Client: I have a 68-residue minibinder against an NADPH-dependent FMN reductase from Thermotogales. How does it sit?

Target sequence: MKSIVIFYSLDGHTKFVAELLAQELTADLVELELVKPFPMKGFKKYFWCGKSSVFREKPALKTKIPNLQEYDLIVIGTPVWAGNCASPINTLLSIMSNEQKLQGKKVGIVVTNGGGTIKRCVKQIKEALQNNEFLEPLHFVNPSKEDKDEIIKKIREWVQAVN

Starting design: DEEDDFSEEEFEEMVEFVEAMLEQLEEDGNERVEAMRRRFRRVMREGGRADAQRYLMALIMYLFFDYQ

Predicted starting complex, target first:
Amino acid sequence: MKSIVIFYSLDGHTKFVAELLAQELTADLVELELVKPFPMKGFKKYFWCGKSSVFREKPALKTKIPNLQEYDLIVIGTPVWAGNCASPINTLLSIMSNEQKLQGKKVGIVVTNGGGTIKRCVKQIKEALQNNEFLEPLHFVNPSKEDKDEIIKKIREWVQAVN
Amino acid sequence: DEEDDFSEEEFEEMVEFVEAMLEQLEEDGNERVEAMRRRFRRVMREGGRADAQRYLMALIMYLFFDYQ
Repeated sequence: MKSIVIFYSLDGHTKFVAELLAQELTADLVELELVKPFPMKGFKKYFWCGKSSVFREKPALKTKIPNLQEYDLIVIGTPVWAGNCASPINTLLSIMSNEQKLQGKKVGIVVTNGGGTIKRCVKQIKEALQNNEFLEPLHFVNPSKEDKDEIIKKIREWVQAVN
Repeated sequence: DEEDDFSEEEFEEMVEFVEAMLEQLEEDGNERVEAMRRRFRRVMREGGRADAQRYLMALIMYLFFDYQ
């Protein structure tokens, strides 16, 4: 099974779990980078990140997205921003659905947050990529504060269910 | 500092952002949204500009992390 993990991470939390998951899947790993990065601290971080996600903005990506038709499993990794997927994911989803017209793929979703619901975020991804098969979402609350071995155990269980 | 220098336009953007977040909570069936709307409206109506801005900033931060 040829697999890829594509993710966005502002604070490194999503990157941490995405790297571990890619390792367990022996997957290609792609980090989304913006042409214009978001602020990393202060109120501006919450305002600009939150506004971009709530208003469903599609910021320009510096990252080139590979031809995803070559993969059997595509995993999308995102933090939750104000209940939504991070806005760079909106741009990725548009590329996947409108430019590459992906269908018939297995799609995984990895979500990190501070403790709220992931339902809206997951729904946004599923609605953008409707003609694909979705695996159970993989959710981590504050993964940087958890025991790494417990995170790896959860990832391995999820990977076994894929196969 | 950046938080102390919000223009009238930036203040209005914060209001629009809060309104959009409250609409999302309502769509999602959040049971606390009506109480949040009442407090938001009261602060906007009765608060001075500085108090209203402080409230908006706190609410934006709260909803960013604790969206339920």

Consultant: The binder's helices 1 and 3 cover a largely hydrophobic helical patch on the target. Binder M14, F17, M57, I60 and M61 gather around target F43 and F47, while binder F64 lies against target Y46, C49, G50 and W81. At the polar edge, binder Q24 hydrogen-bonds to target A82 and N84, and binder E27 and D28 form salt bridges with target R120. Throughout, residues numbered 43 to 55, or 80 and above, belong to the target, and the others we discuss to the binder.

These structures and binding effects, however believable, are all computed rather than measured.

Client: What does the first round, F17Y, do?

Consultant: The modelled interaction gets stronger, and Y17 enters the baseline. The tyrosine lies against target F47, G50, K51 and V54, just as the phenylalanine does. Its hydroxyl may suit the partly polar surroundings of K51, but no new hydrogen bond appears, so the contacts leave the gain unexplained.

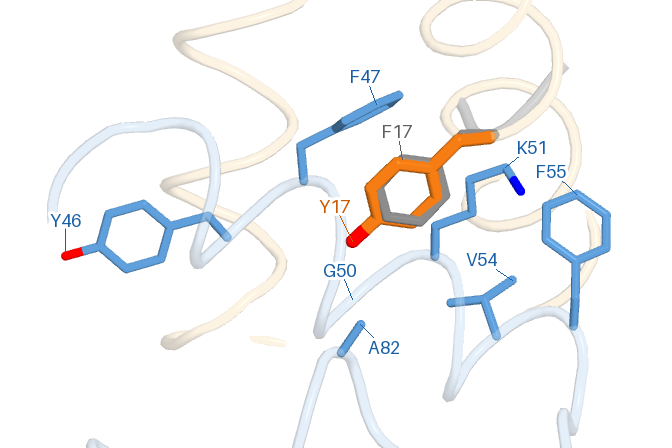
F17Y beside target F47, G50, K51 and V54, with the old side chain gray, the new one orange and target residues blue. In every panel, a dashed line is a polar contact in that particular model; some don't hold up in repeat predictions, and the text doesn't count them.

Client: Next is E13L+M21L+E26I+Q68N.

Consultant: This ranks higher and becomes the baseline. In helix 1, L13 settles against target F47, W48 and K51, which the glutamate only grazes, and L21 sits more firmly on V54 and A82. I26 is off the interface, and N68 makes only light contact. Better hydrophobic coverage plausibly outweighs the loss of F64's backbone bond to A82, though no mutation can be credited individually.

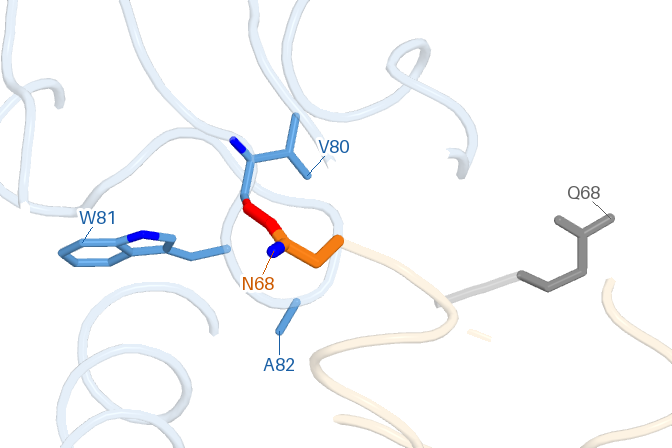
Q68N near target V80, W81 and A82, with the old binder laid onto the new pose.

Client: And F6Y+E10K+Y17W+Q24S?

Consultant: It is far less likely to bind, by the model, so the baseline stays. W17 gains a hydrogen bond to the backbone of target F47, but Y6 leaves F43, and K10 only skims the surface. The short S24 bonds to R120 in place of A82 and N84. Losing glutamine's reach may be part of the cost.

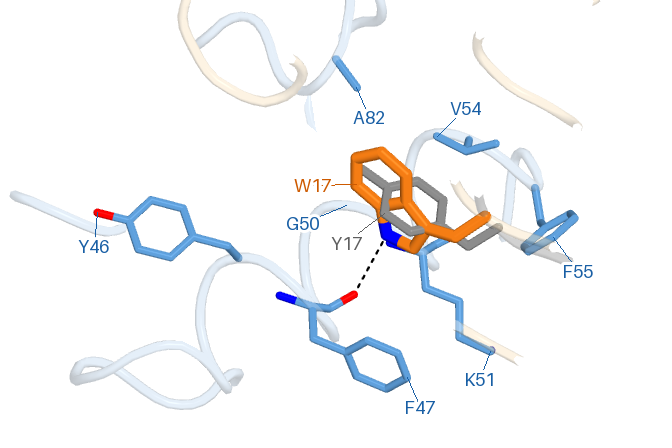
Y17W among target F47, G50, K51 and V54.

Client: What about L13I+M14V+M57I+N68E?

Consultant: That set ranks much lower and is dropped. I13 loses target W48 and V14 loses F43, while I57 keeps F43 and E68 hardly engages. Side chains that branch close to the backbone probably reach these rings less well and are less comfortable in a helix. A new salt bridge from binder E10 to target K44 does not compensate.

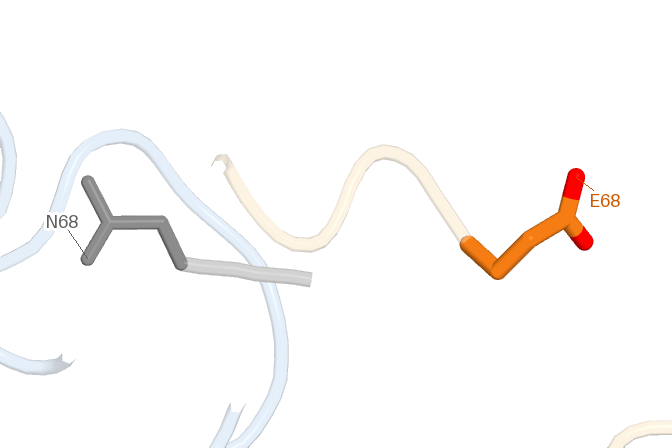
N68E, with the old binder laid onto the new pose and no target residue close enough to draw.

Client: How does D28L fare alone?

Consultant: The modelled interaction gets weaker, so D28 stays. The aspartate forms a salt bridge with target R120, whereas leucine finds no lasting partner. With nothing else mutated, the lost charge pair is the likely cause.

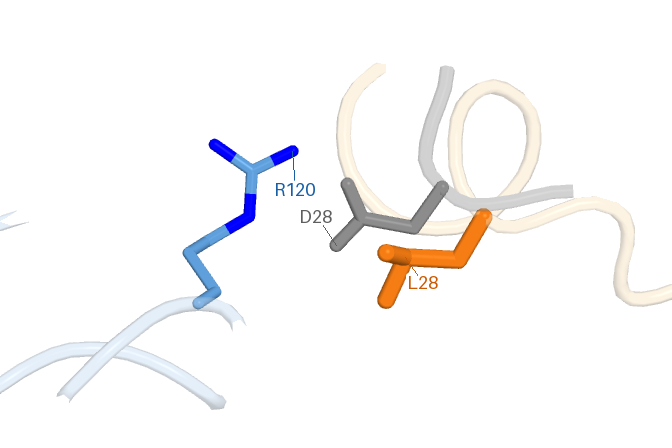
D28L beside target R120.

Client: Then F6W+E10I+L13E+D28K?

Consultant: It is predicted to be very damaging and is not kept. W6 stays on target F43 and I10 picks up W48, but E13 loosens the hold on F47, W48 and K51. K28 gives up the salt bridge and brings a positive charge that R120 would be expected to repel.

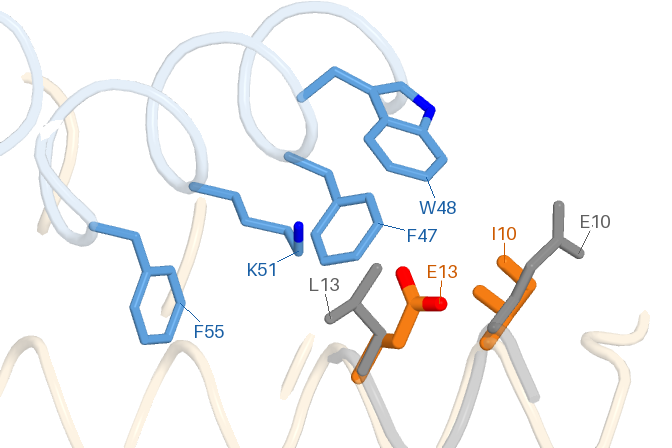
L13E and E10I near target F47, W48 and K51.

Client: What happens with F6E+M61I+F65L+Y67H?

Consultant: The combination is predicted to be advantageous, and all of it joins the baseline. Near the end of helix 3, H67 rests on target A82 and forms backbone-to-backbone hydrogen bonds with A82 and G83, a loop the tyrosine only brushes. I61 keeps F43 and Y46, and L65 keeps Y46. E6 lets go of F43, so that contact seems dispensable. A better seat on the loop may explain the gain, but it is not tested separately.

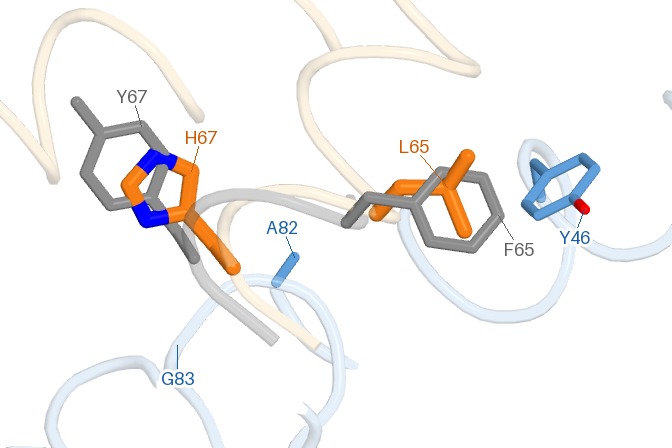
Y67H and F65L with target Y46, A82 and G83.

Client: Now A20R+L21R+Q24M+F64M.

Consultant: The modelled interaction gets much weaker, and the baseline holds. R20 lies along target V54 and F55, and both R21 and M64 bond to the backbone of A82. However, M24 cannot make glutamine's hydrogen bonds, M64 loses G50, and H67 comes off A82. Putting arginine's charge against nonpolar V54 and A82 may also be costly.

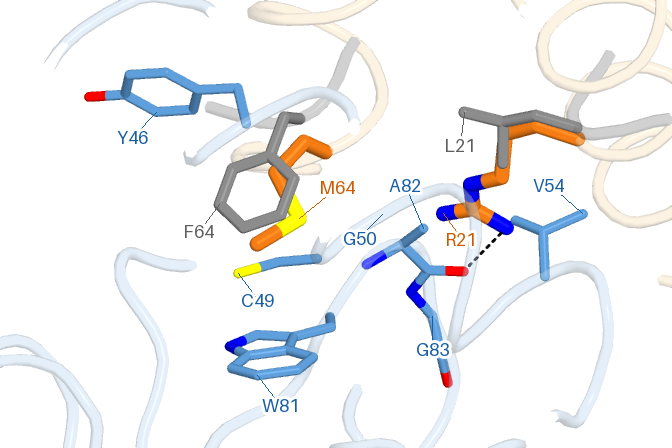
F64M and L21R with target Y46, G50, V54, W81 and A82.

Client: And E10D+L13H+A20V+L65D?

Consultant: It ranks lower and is set aside. V20 improves contact with target V54 and F55, but D10 drifts clear, H13 only grazes F47, and D65 leaves Y46. H67 also slips from A82. The polar replacements probably cover the aromatic surface less well than the leucines.

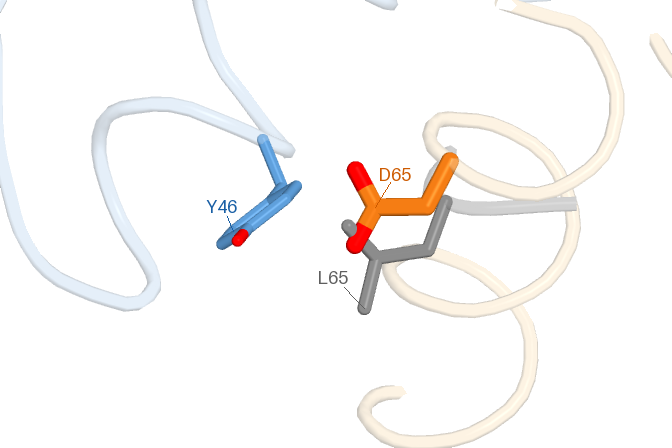
L65D beside target Y46.

Client: How about E10D+E27K+L65K+N68R?

Consultant: By the model, this is less likely to bind, so it goes no further. D10 remains peripheral and K65 still lies on target Y46, but K27 loses a faint contact with R120. R68 lacks the backbone bond that N68 makes to G114 in the current baseline, and H67 loses its bonds to A82 and G83. That suggests the binder's tail is less well anchored.

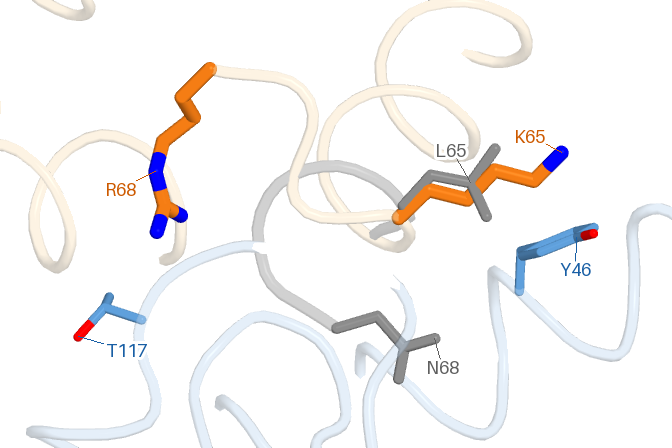
N68R and L65K near target Y46 and T117, with the old binder laid onto the new pose.

Client: Next, E10N+L21A+I61A+F64L.

Consultant: This ranks far below the baseline, which stays. N10 remains marginal, A21 loses target A82, A61 loses F43, and L64 loses G50. Smaller side chains likely leave gaps, particularly over glycine, whose lack of a side chain leaves room for a flat ring.

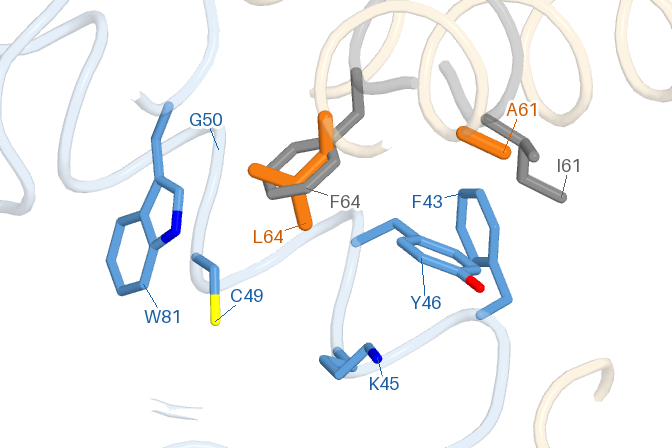
F64L and I61A with target F43, Y46, C49, G50 and W81.

Client: What of M14L+Y17F+L21Y+L65F?

Consultant: The prediction is strongly damaging, and none of it is kept. Each new residue retains its predecessor's target partners, so those contacts explain little. Elsewhere, L13 loses W48 and K51 and I60 loses F47, hinting that the altered shapes shift the fit. Y17F also undoes the favorable mutation from the first round.

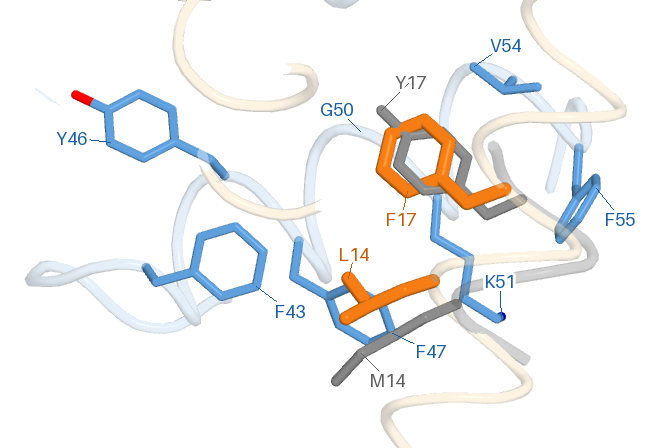
Y17F and M14L with target F43, F47, G50, K51 and V54.

Client: And E8D+R39E+M57K+H67Y?

Consultant: It is predicted to be tolerated, ranking about level, and the baseline is unchanged. Binder positions 8 and 39 are off the interface. K57 still lies on target F43, presumably through its hydrocarbon stem. Y67 keeps the backbone bond to G83 but loses A82, so histidine itself does not appear essential.

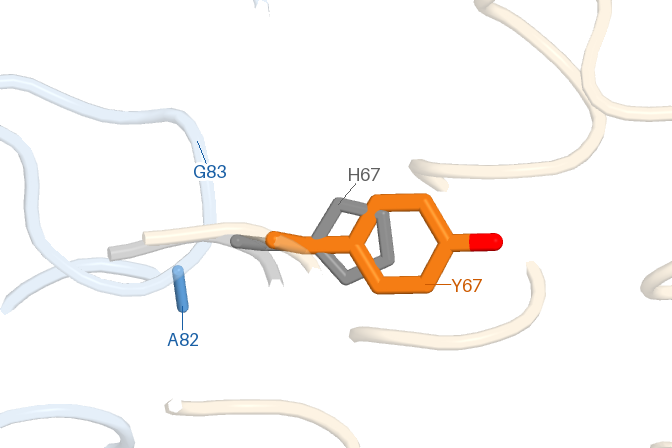
H67Y beside target A82 and G83.

Client: What does L13F+Y17R+A20K+I60Y give?

Consultant: It ranks far lower and is discarded. The model cannot place this binder reliably, so there are no new contacts to interpret. In the baseline, L13, Y17 and I60 all meet target F47, and adding bulk and charge around that ring could plausibly spoil the fit.

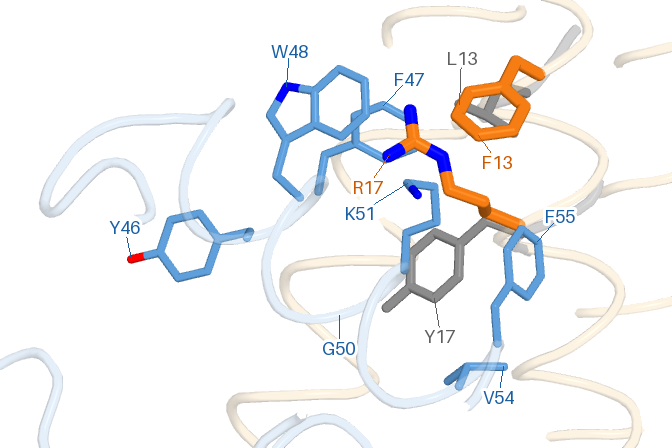
Y17R and L13F near target F47, W48 and K51, with the variant laid onto the earlier design's pose.

Client: Then E16R+Y17T+L21E+L65F?

Consultant: The modelled interaction weakens sharply, so the baseline remains. E21 gains a salt bridge with target R120, and F65 extends to G50 and W81. But E21 leaves V54, R16 leaves F55, the small T17 loses G50, and Q24 loses its bonds to A82 and N84. The gains apparently cannot offset this looser hold along helix 1.

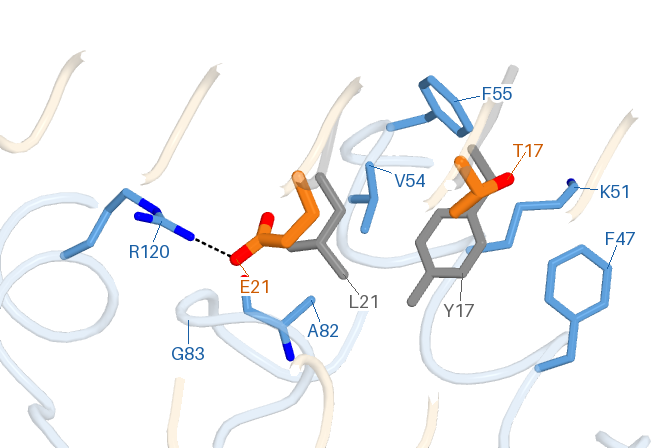
Y17T and L21E with target F47, V54, A82 and R120.

Client: How does M14W+E16Q+L21M+N68L do?

Consultant: The model makes it much less likely to bind, and it is left behind. W14 and M21 keep the same target partners, while Q16 loosens from F55. L68 loses the backbone bond to G114, and H67 detaches from A82 and G83. The released tail may contribute, as may tryptophan's bulk against F43 and F47.

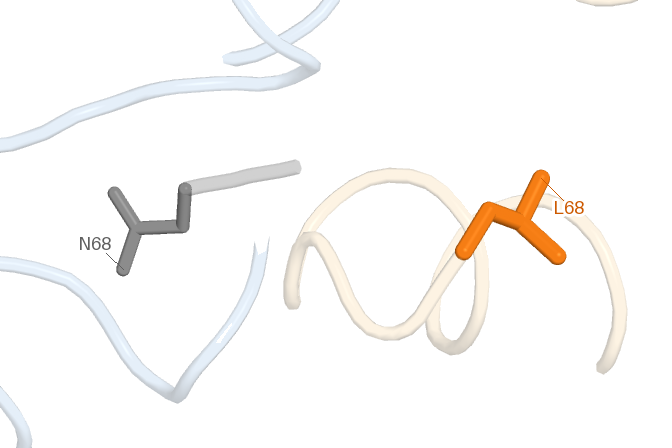
N68L, with the old binder laid onto the new pose and no target residue near enough to show.

Client: What about Q24H alone?

Consultant: It is predicted to be highly damaging, so Q24 stays. Histidine touches and hydrogen-bonds to target R120, but loses the bonds to N84 and the backbone of A82. Glutamine's flexible amide seems to fit this loop in a way the ring cannot, consistent with the serine and methionine variants, which lose the same bonds.

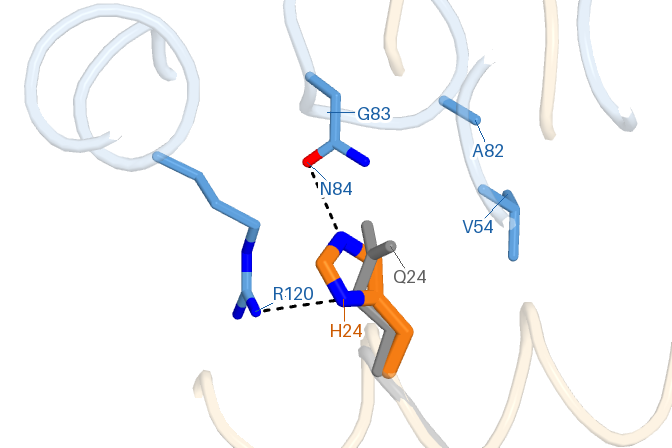
Q24H among target A82, N84 and R120.

Client: And E10V+E16L+D28W+F64W?

Consultant: This ranks lower and is not adopted. V10 and L16 make only glancing contact. W28 trades the salt bridge for nonpolar contact and a backbone bond with target R120, and also touches G83. W64 extends to K45, but L21 loses A82 and L65 loses Y46, so the larger rings may displace their neighbors.

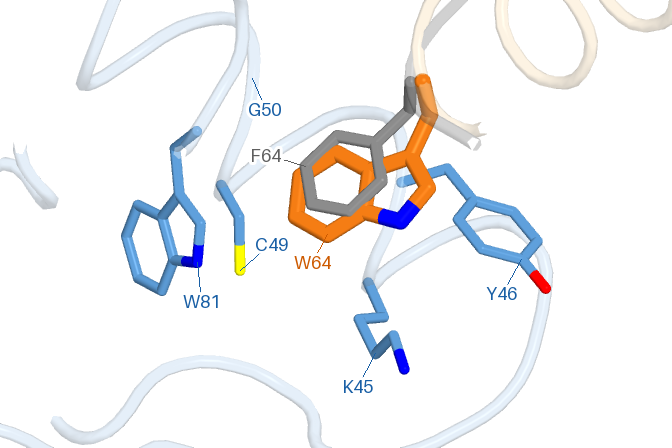
F64W with target K45, Y46, C49, G50 and W81.

Client: Which design comes out best overall?

Consultant: The baseline from round seven, carrying F6E+E13L+F17Y+M21L+E26I+M61I+F65L+Y67H+Q68N. It ranks far above the start, with a confidently predicted interface.

Final design: DEEDDESEEEFELMVEYVEALLEQLIEDGNERVEAMRRRFRRVMREGGRADAQRYLMALIIYLFLDHN

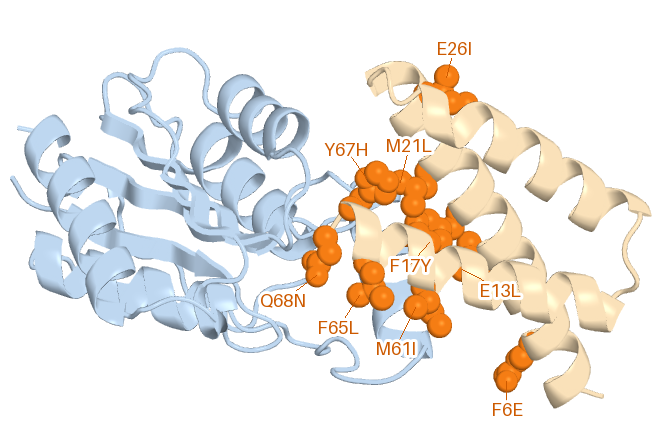
The whole final complex, with the target pale blue, the binder pale orange and side chains that differ from the start as orange spheres.

Client: So what does this target want from a binder?

Consultant: The predictions favor a closely fitted hydrophobic face over target F43, Y46, F47, W48 and V54. Binder L13, M14, L21, I60, I61 and L65 supply medium-sized nonpolar side chains, while Y17 and F64 lay rings against G50. At the edge, they favor glutamine at binder position 24 for target A82 and N84, aspartate at 28 for R120, and a tail whose backbone at 67 and 68 bonds to the target's loops.

The evidence is clearest at binder positions 17, 24 and 28, each mutated alone; the rest is inferred from combinations. Positions 6 and 57 appear more forgiving. The predictions discourage shrinking or overfilling the hydrophobic face, placing charges at 13, 17 or 21, loosening the tail, and giving up the polar contacts of Q24 or D28.